The target was the Xenopus laevis Costars family protein ABRACL: MNVDHEVNLLVGEIRRLGSKGNDGKFSVKFGVLFSDDKCANLFEALVGTLKAAKKRKIITYQGELLLQGVHDNVDIVLLQD

The starting binder was a nanobody, numbered sequentially along its chain: EVQLVESGGGVVQPGGSLRLSCAASGFTLSSYDMYWYRQAAGIERELIASIFRSGIAFYVDSVKGRFTISRDNSENTMYLQMNSLRAEDTGLYYCARIDYDDDDDDYSGEGEKYYWGQGTLVTVSS

Computed backbone of the complex, before any changes:
């Protein structure tokens, strides 16, 4: 599965699992994505997919490497409507 | 050469406080995300706290509200203030820098590189 395909899937999962804020953008906690059973089956390396999506300016989040437990409450924000 | 040196560990009674230091050399500490780990005897290292280069800190639930990361960029040093210490906080405390390649558009799970200190021992005796 290539990174472009996984990034497209990630956008869908952020919309499915997240919520739309007052700014009109979807966001989801990192811990929610990481612990979701469907996401575990869709992504070979979720952190790698997040990095690729951030580099492409499709999403944004604080930090470079997100680690389960400590970063569960980091918001992953979708930058596209 | 990247080096991390932890200090400030010791023996303390339950409910007490300690402040750990992580002195960095060979790099500018505020340009990297930084981490605190601890290791109790017989178990794996546990990530307990991080501070992003932006200055925003995150904590695992077991230490949230009791531990605080800070840094002093003029001293190139990160700190961990530990309050309300408990017996389960006993262990060897490490600071870490973790490098992750961000230049590869096709990156698919290459391993992280960890830079560790030698650790500082914290003992909370009941």
């Amino acid at each position: 599965m290539n990174v472009d395909h996984e990034v497209n899937l990630l956008v869908g999962e952020i919309r499915r699992l997240g919520s739309k804020g007052n700014d009109g953008k979807f966001s989801v906690k990192f811990g929610v994505l990481f612990s979701d059973d469907k996401c575990a089956n869709l992504f070979e390396a979720l952190v790698g997919t997040l990095k690729a999506a951030k580099k492409r300016k499709i999403i944004t989040y604080q930090g470079e490497l997100l680690l389960q437990g400590v970063h569960d409450n980091v918001d992953i924000v979708l930058l596209q409507d | 050469e990247v080096q991390l040196v932890e200090s400030g560990g010791g023996v303390v009674q339950p409910g007490g406080s300690l402040r750990l230091s992580c002195a960095a050399s060979g790099f500018t500490l505020s340009s990297y995300d930084m981490y605190w780990y601890r290791q109790a005897a017989g178990i794996e290292r546990e990530l307990i706290a991080s501070i992003f280069r932006s200055g925003i800190a995150f904590y695992v639930d077991s230490v949230k509200g009791r531990f605080t990361i800070s840094r002093d960029n003029s001293e190139n040093t990160m700190y961990l203030q530990m309050n309300s210490l408990r017996a389960e906080d006993t262990g060897l405390y490490y600071c870490a820098r973790i490098d992750y390649d961000d230049d590869d558009d096709d990156y698919s799970g290459e391993g992280e590189k960890y830079y560790w200190g030698q650790g500082t021992l914290v003992t909370v005796s009941s």

The site centred on the target loop from Q62 to V74. In the binder's CDR2, F52 and F58 covered target H71 and V74, while S50 hydrogen-bonded to that histidine. Binder Y35 and L47 met target L67, and CDR3 reached target L65 and the helical residue K51. Every structure and outcome here was computed, and no binding was measured.

## Mutant 1: D104S/Y107Q/E112F

On this prediction, D104S/Y107Q/E112F in CDR3 would make binding slightly stronger, and it became the current lead. E112 had rested on target L65; in a shifted pose, F112 also reached target V47 and E64. S104 made no stable contact, and Q107, like the tyrosine, only grazed target V3. Removing an acid from beside a leucine may have helped, but no edit was isolated.

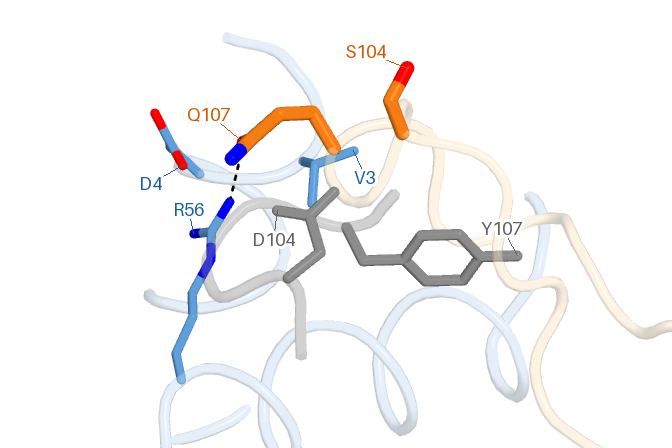
Y107Q and D104S with target V3, D4 and R56; old side chains are gray, new ones orange and target residues blue. Only one of the repeated predictions is pictured each time, with dashes for its possible hydrogen bonds; the text goes by what most predictions agree on, which may be fewer bonds.

## Mutant 2: F58W/Y100K

In this model, F58W/Y100K appeared to leave the nanobody far worse at binding. F58 had covered target V70, H71 and V74, while Y100 in CDR3 lay against target K51 and E64. No reliable pose emerged, so crowding by tryptophan and repulsion between lysines were only possible explanations.

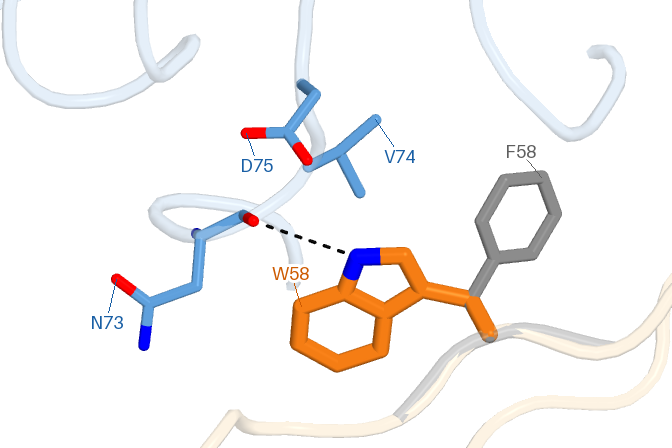
F58W with target N73, V74 and D75.

## Mutant 3: Q107L

The Q107L mutant's predicted affinity was roughly maintained, and the edit was not kept. Where glutamine had brushed target V3, leucine settled against V3 and E6, and binder D105 gained a salt bridge to target R56. The added contacts brought no evident benefit.

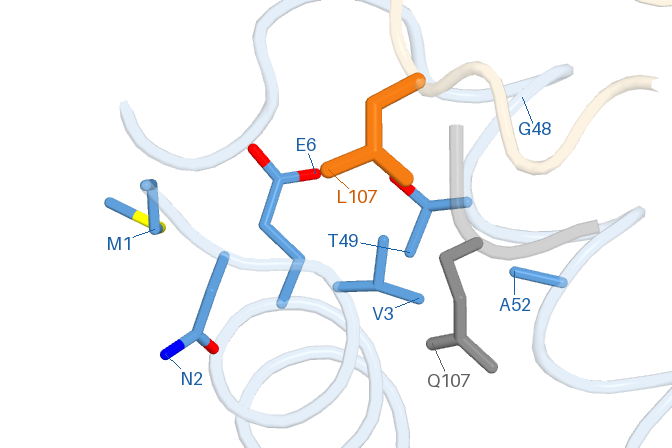
Q107L with target M1, V3, E6 and A52.

## Mutant 4: S50N

With S50N, the nanobody was expected to bind about as before, so the current lead stayed. Asparagine preserved the hydrogen bond to target H71 and added packing there, while binder V60 lost target V70. Either small polar side chain seemed to suit the histidine.

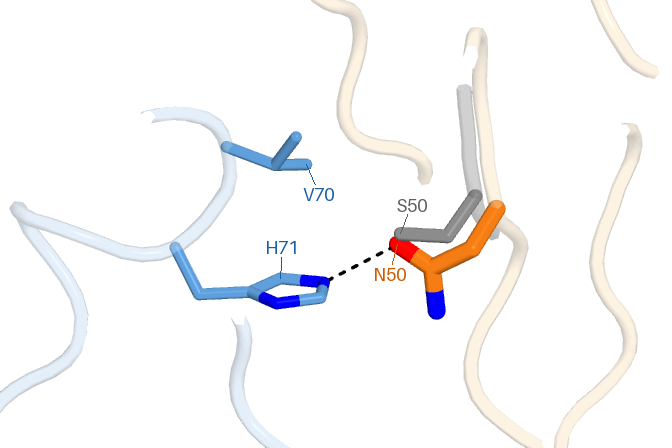
S50N with target V70 and H71.

## Mutant 5: F52T/F58G/I98V

F52T/F58G/I98V was predicted to make binding far weaker. F52 had contacted target Q62, G63, L66 and H71, F58 the adjoining valines, and I98 in CDR3 target L65. The mutant could not be placed with confidence. Removing both rings plausibly stripped away much of the loop's cover, though I98V may have contributed.

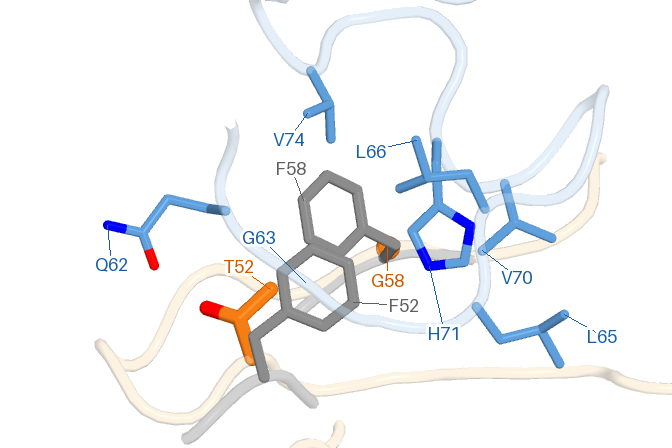
F52T and F58G with target Q62, L66, V70, H71 and V74.

## Mutant 6: S108F

In the model, S108F left binding essentially no better or worse, and it was dropped. This CDR3 serine had skimmed target V3, whereas phenylalanine spread across target M1, N2, V3, E6 and E44. That partly acidic patch may have offered a nonpolar ring little reward.

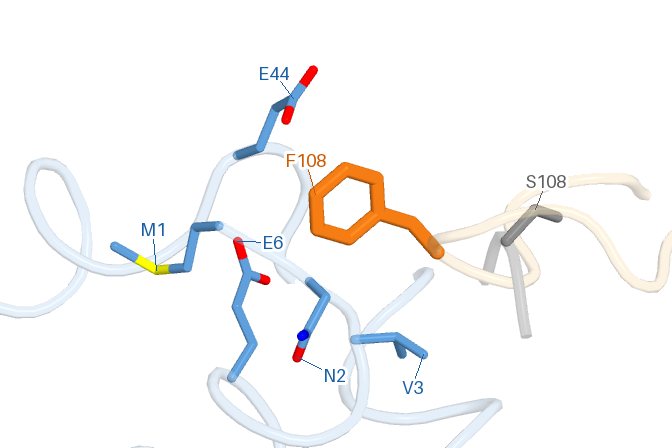
S108F with target M1, N2, V3, E6 and E44.

## Mutant 7: Y59L

The Y59L mutant's computed affinity decreased. Y59 in CDR2 had only glancing contact with target G69 and V70, and leucine held none steadily. Neighbouring binder V60 also came off target V70, so the tyrosine may have helped position this stretch.

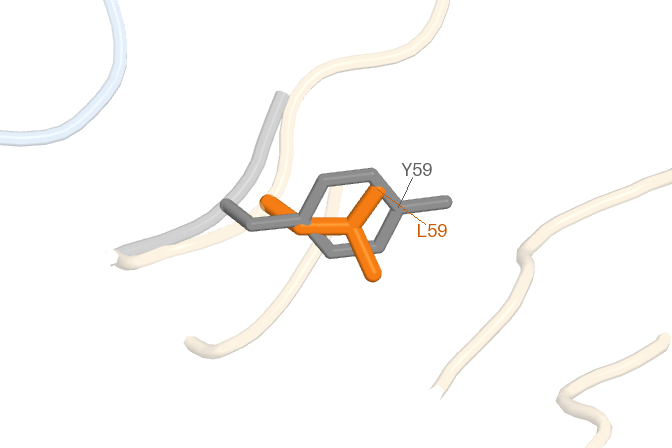
Y59L, with no target residue close enough to draw.

## Mutant 8: F52T/F58E

Carrying F52T/F58E, the nanobody was predicted to bind far less readily. Both rings had lain against target H71, and without them the pose was uncertain. Lost aromatic packing was a likely cause, perhaps compounded by a charge facing target V70 and V74.

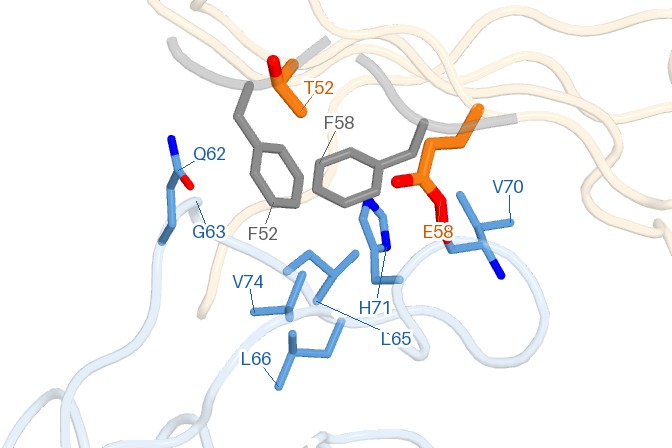
F52T and F58E with target Q62, V70, H71 and V74.

## Mutant 9: Q107Y/F112A

On this prediction, Q107Y/F112A would make binding stronger, and it became the current lead. The pose shifted, and the restored Y107 lay across target M1, V3, G48, K51 and A52, where glutamine had hardly reached V3. A112 gave up the phenylalanine's packing and just brushed target L65.

Glycine and alanine leave room for a ring to approach a helix closely. Since the starting Y107 had made little contact, the small residue at 112 may have allowed this fit, though that was not tested separately.

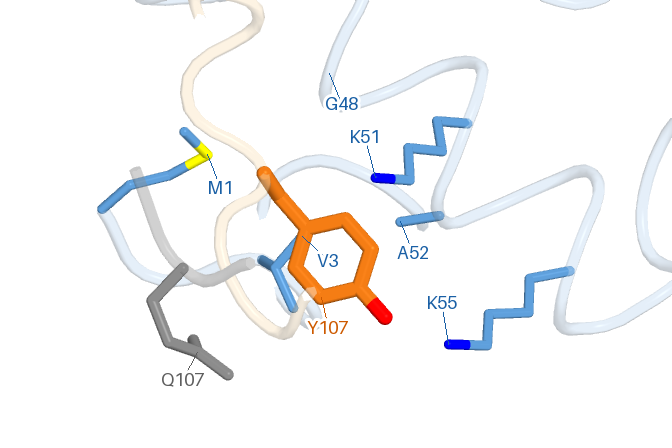
Q107Y with target M1, V3, G48, K51 and A52.

## Mutant 10: D101E

In this model, D101E probably left the nanobody worse at binding. Both CDR3 acids hydrogen-bonded to target K51 through their backbone, so the extra length added nothing there. Any cost may have been indirect: binder R53 lost its salt bridge to target E64, and binder Y35 came off target L67.

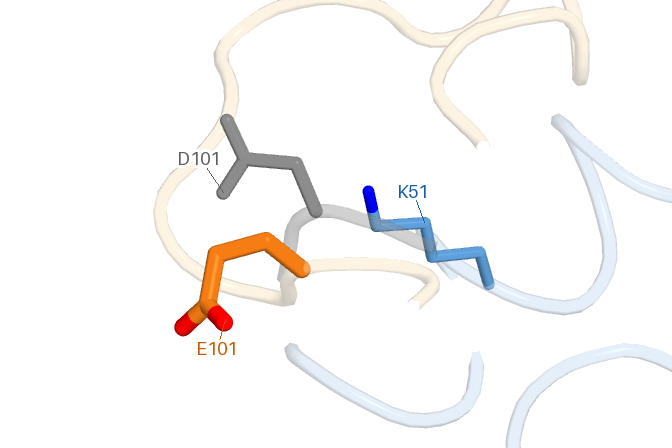
D101E with target K51.

## Mutant 11: F52L/I56V

The F52L/I56V mutant's predicted affinity fell sharply. In CDR2, F52 had covered target Q62, G63, H71 and V74, with I56 also against that glutamine. No dependable pose remained, suggesting that hydrophobicity could not substitute for size and shape at one or both positions.

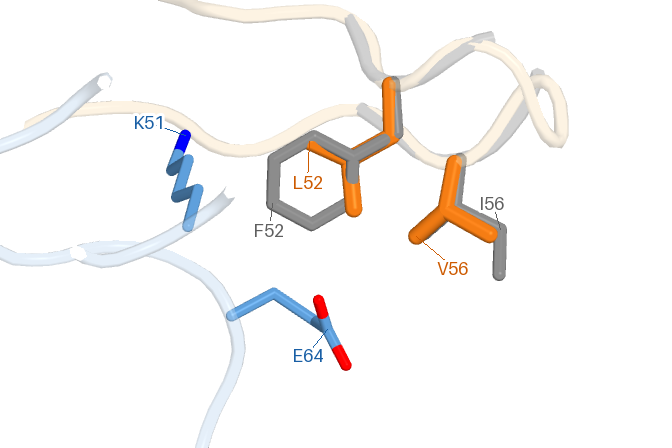
F52L and I56V with target K51 and E64.

## Mutant 12: F52T/Y107D

With F52T/Y107D, the nanobody was expected to bind much less readily. The edits removed one ring from the target loop and another from the helix around target G48 and A52. The resulting pose was unreliable, and either loss could have been responsible.

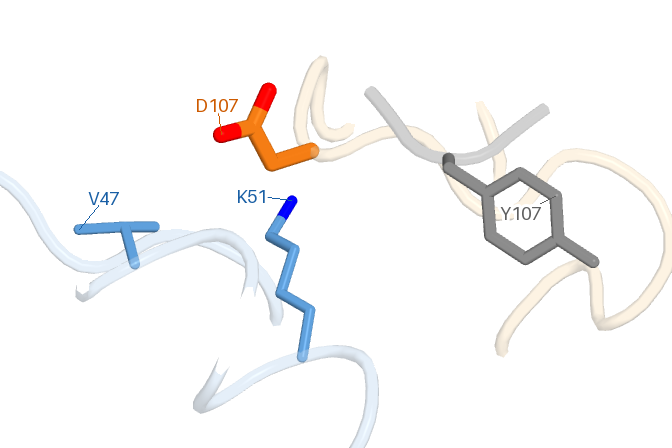
Y107D with target V47 and K51.

## Mutant 13: D102Y

D102Y was predicted to make binding stronger, and this mutant became the current lead. D102 in CDR3 had sat close to the like charge of target E64. Tyrosine instead nestled against target K51, K54, K55 and E64, and binder S104 gained a backbone hydrogen bond to target K51. The edit likely relieved repulsion while giving the lysines' hydrocarbon stems a ring to rest on.

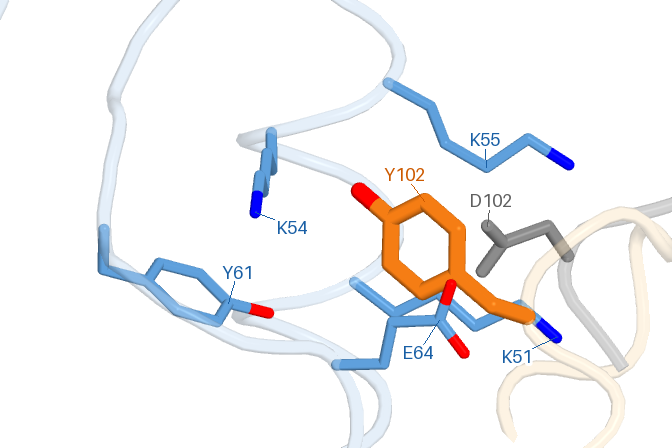
D102Y with target K51, K54, K55, Y61 and E64.

## Mutant 14: F52T/Y102G

In this model, F52T/Y102G appeared to leave the nanobody far worse at binding. It removed the ring over target Q62, G63 and H71 along with the ring among the target lysines. With no trustworthy pose, lost packing remained an inference, as did extra CDR3 flexibility from glycine.

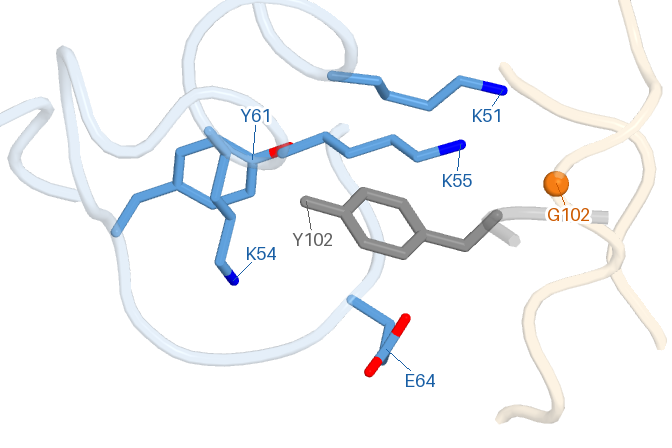
Y102G with target K51, K54, K55, Y61 and E64.

## What the target wanted

The best design was mutant 13, which differed from the start by D102Y/D104S/E112A. It was predicted to bind far better than the start, with moderate confidence in its interface.

Its sequence was: EVQLVESGGGVVQPGGSLRLSCAASGFTLSSYDMYWYRQAAGIERELIASIFRSGIAFYVDSVKGRFTISRDNSENTMYLQMNSLRAEDTGLYYCARIDYDYDSDDYSGEGAKYYWGQGTLVTVSS

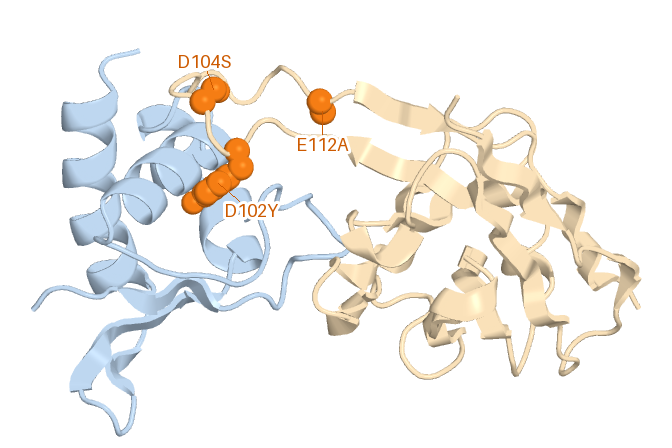
The final complex, with the target pale blue, the binder pale orange and side chains that differ from the start as orange spheres.

The predictions favored aromatic rings on two patches. Binder F52 and F58 covered the target loop around H71, supported by a small hydrogen-bonding residue at 50 and nonpolar L47 and V60. Binder Y102 and Y107 lay along the target helix from G48 to K55, with alanine at 112. CDR3 backbone hydrogen bonds held target K51 and K55, and binder D105 formed a salt bridge to the latter.

They argued against an acid at binder 102, leucine at 59 and probably glutamate at 101. Every mutant that replaced F52 or F58 fared far worse, although neither was edited alone. Extra packing near the target's N-terminus, from binder L107 or F108, brought no clear predicted gain.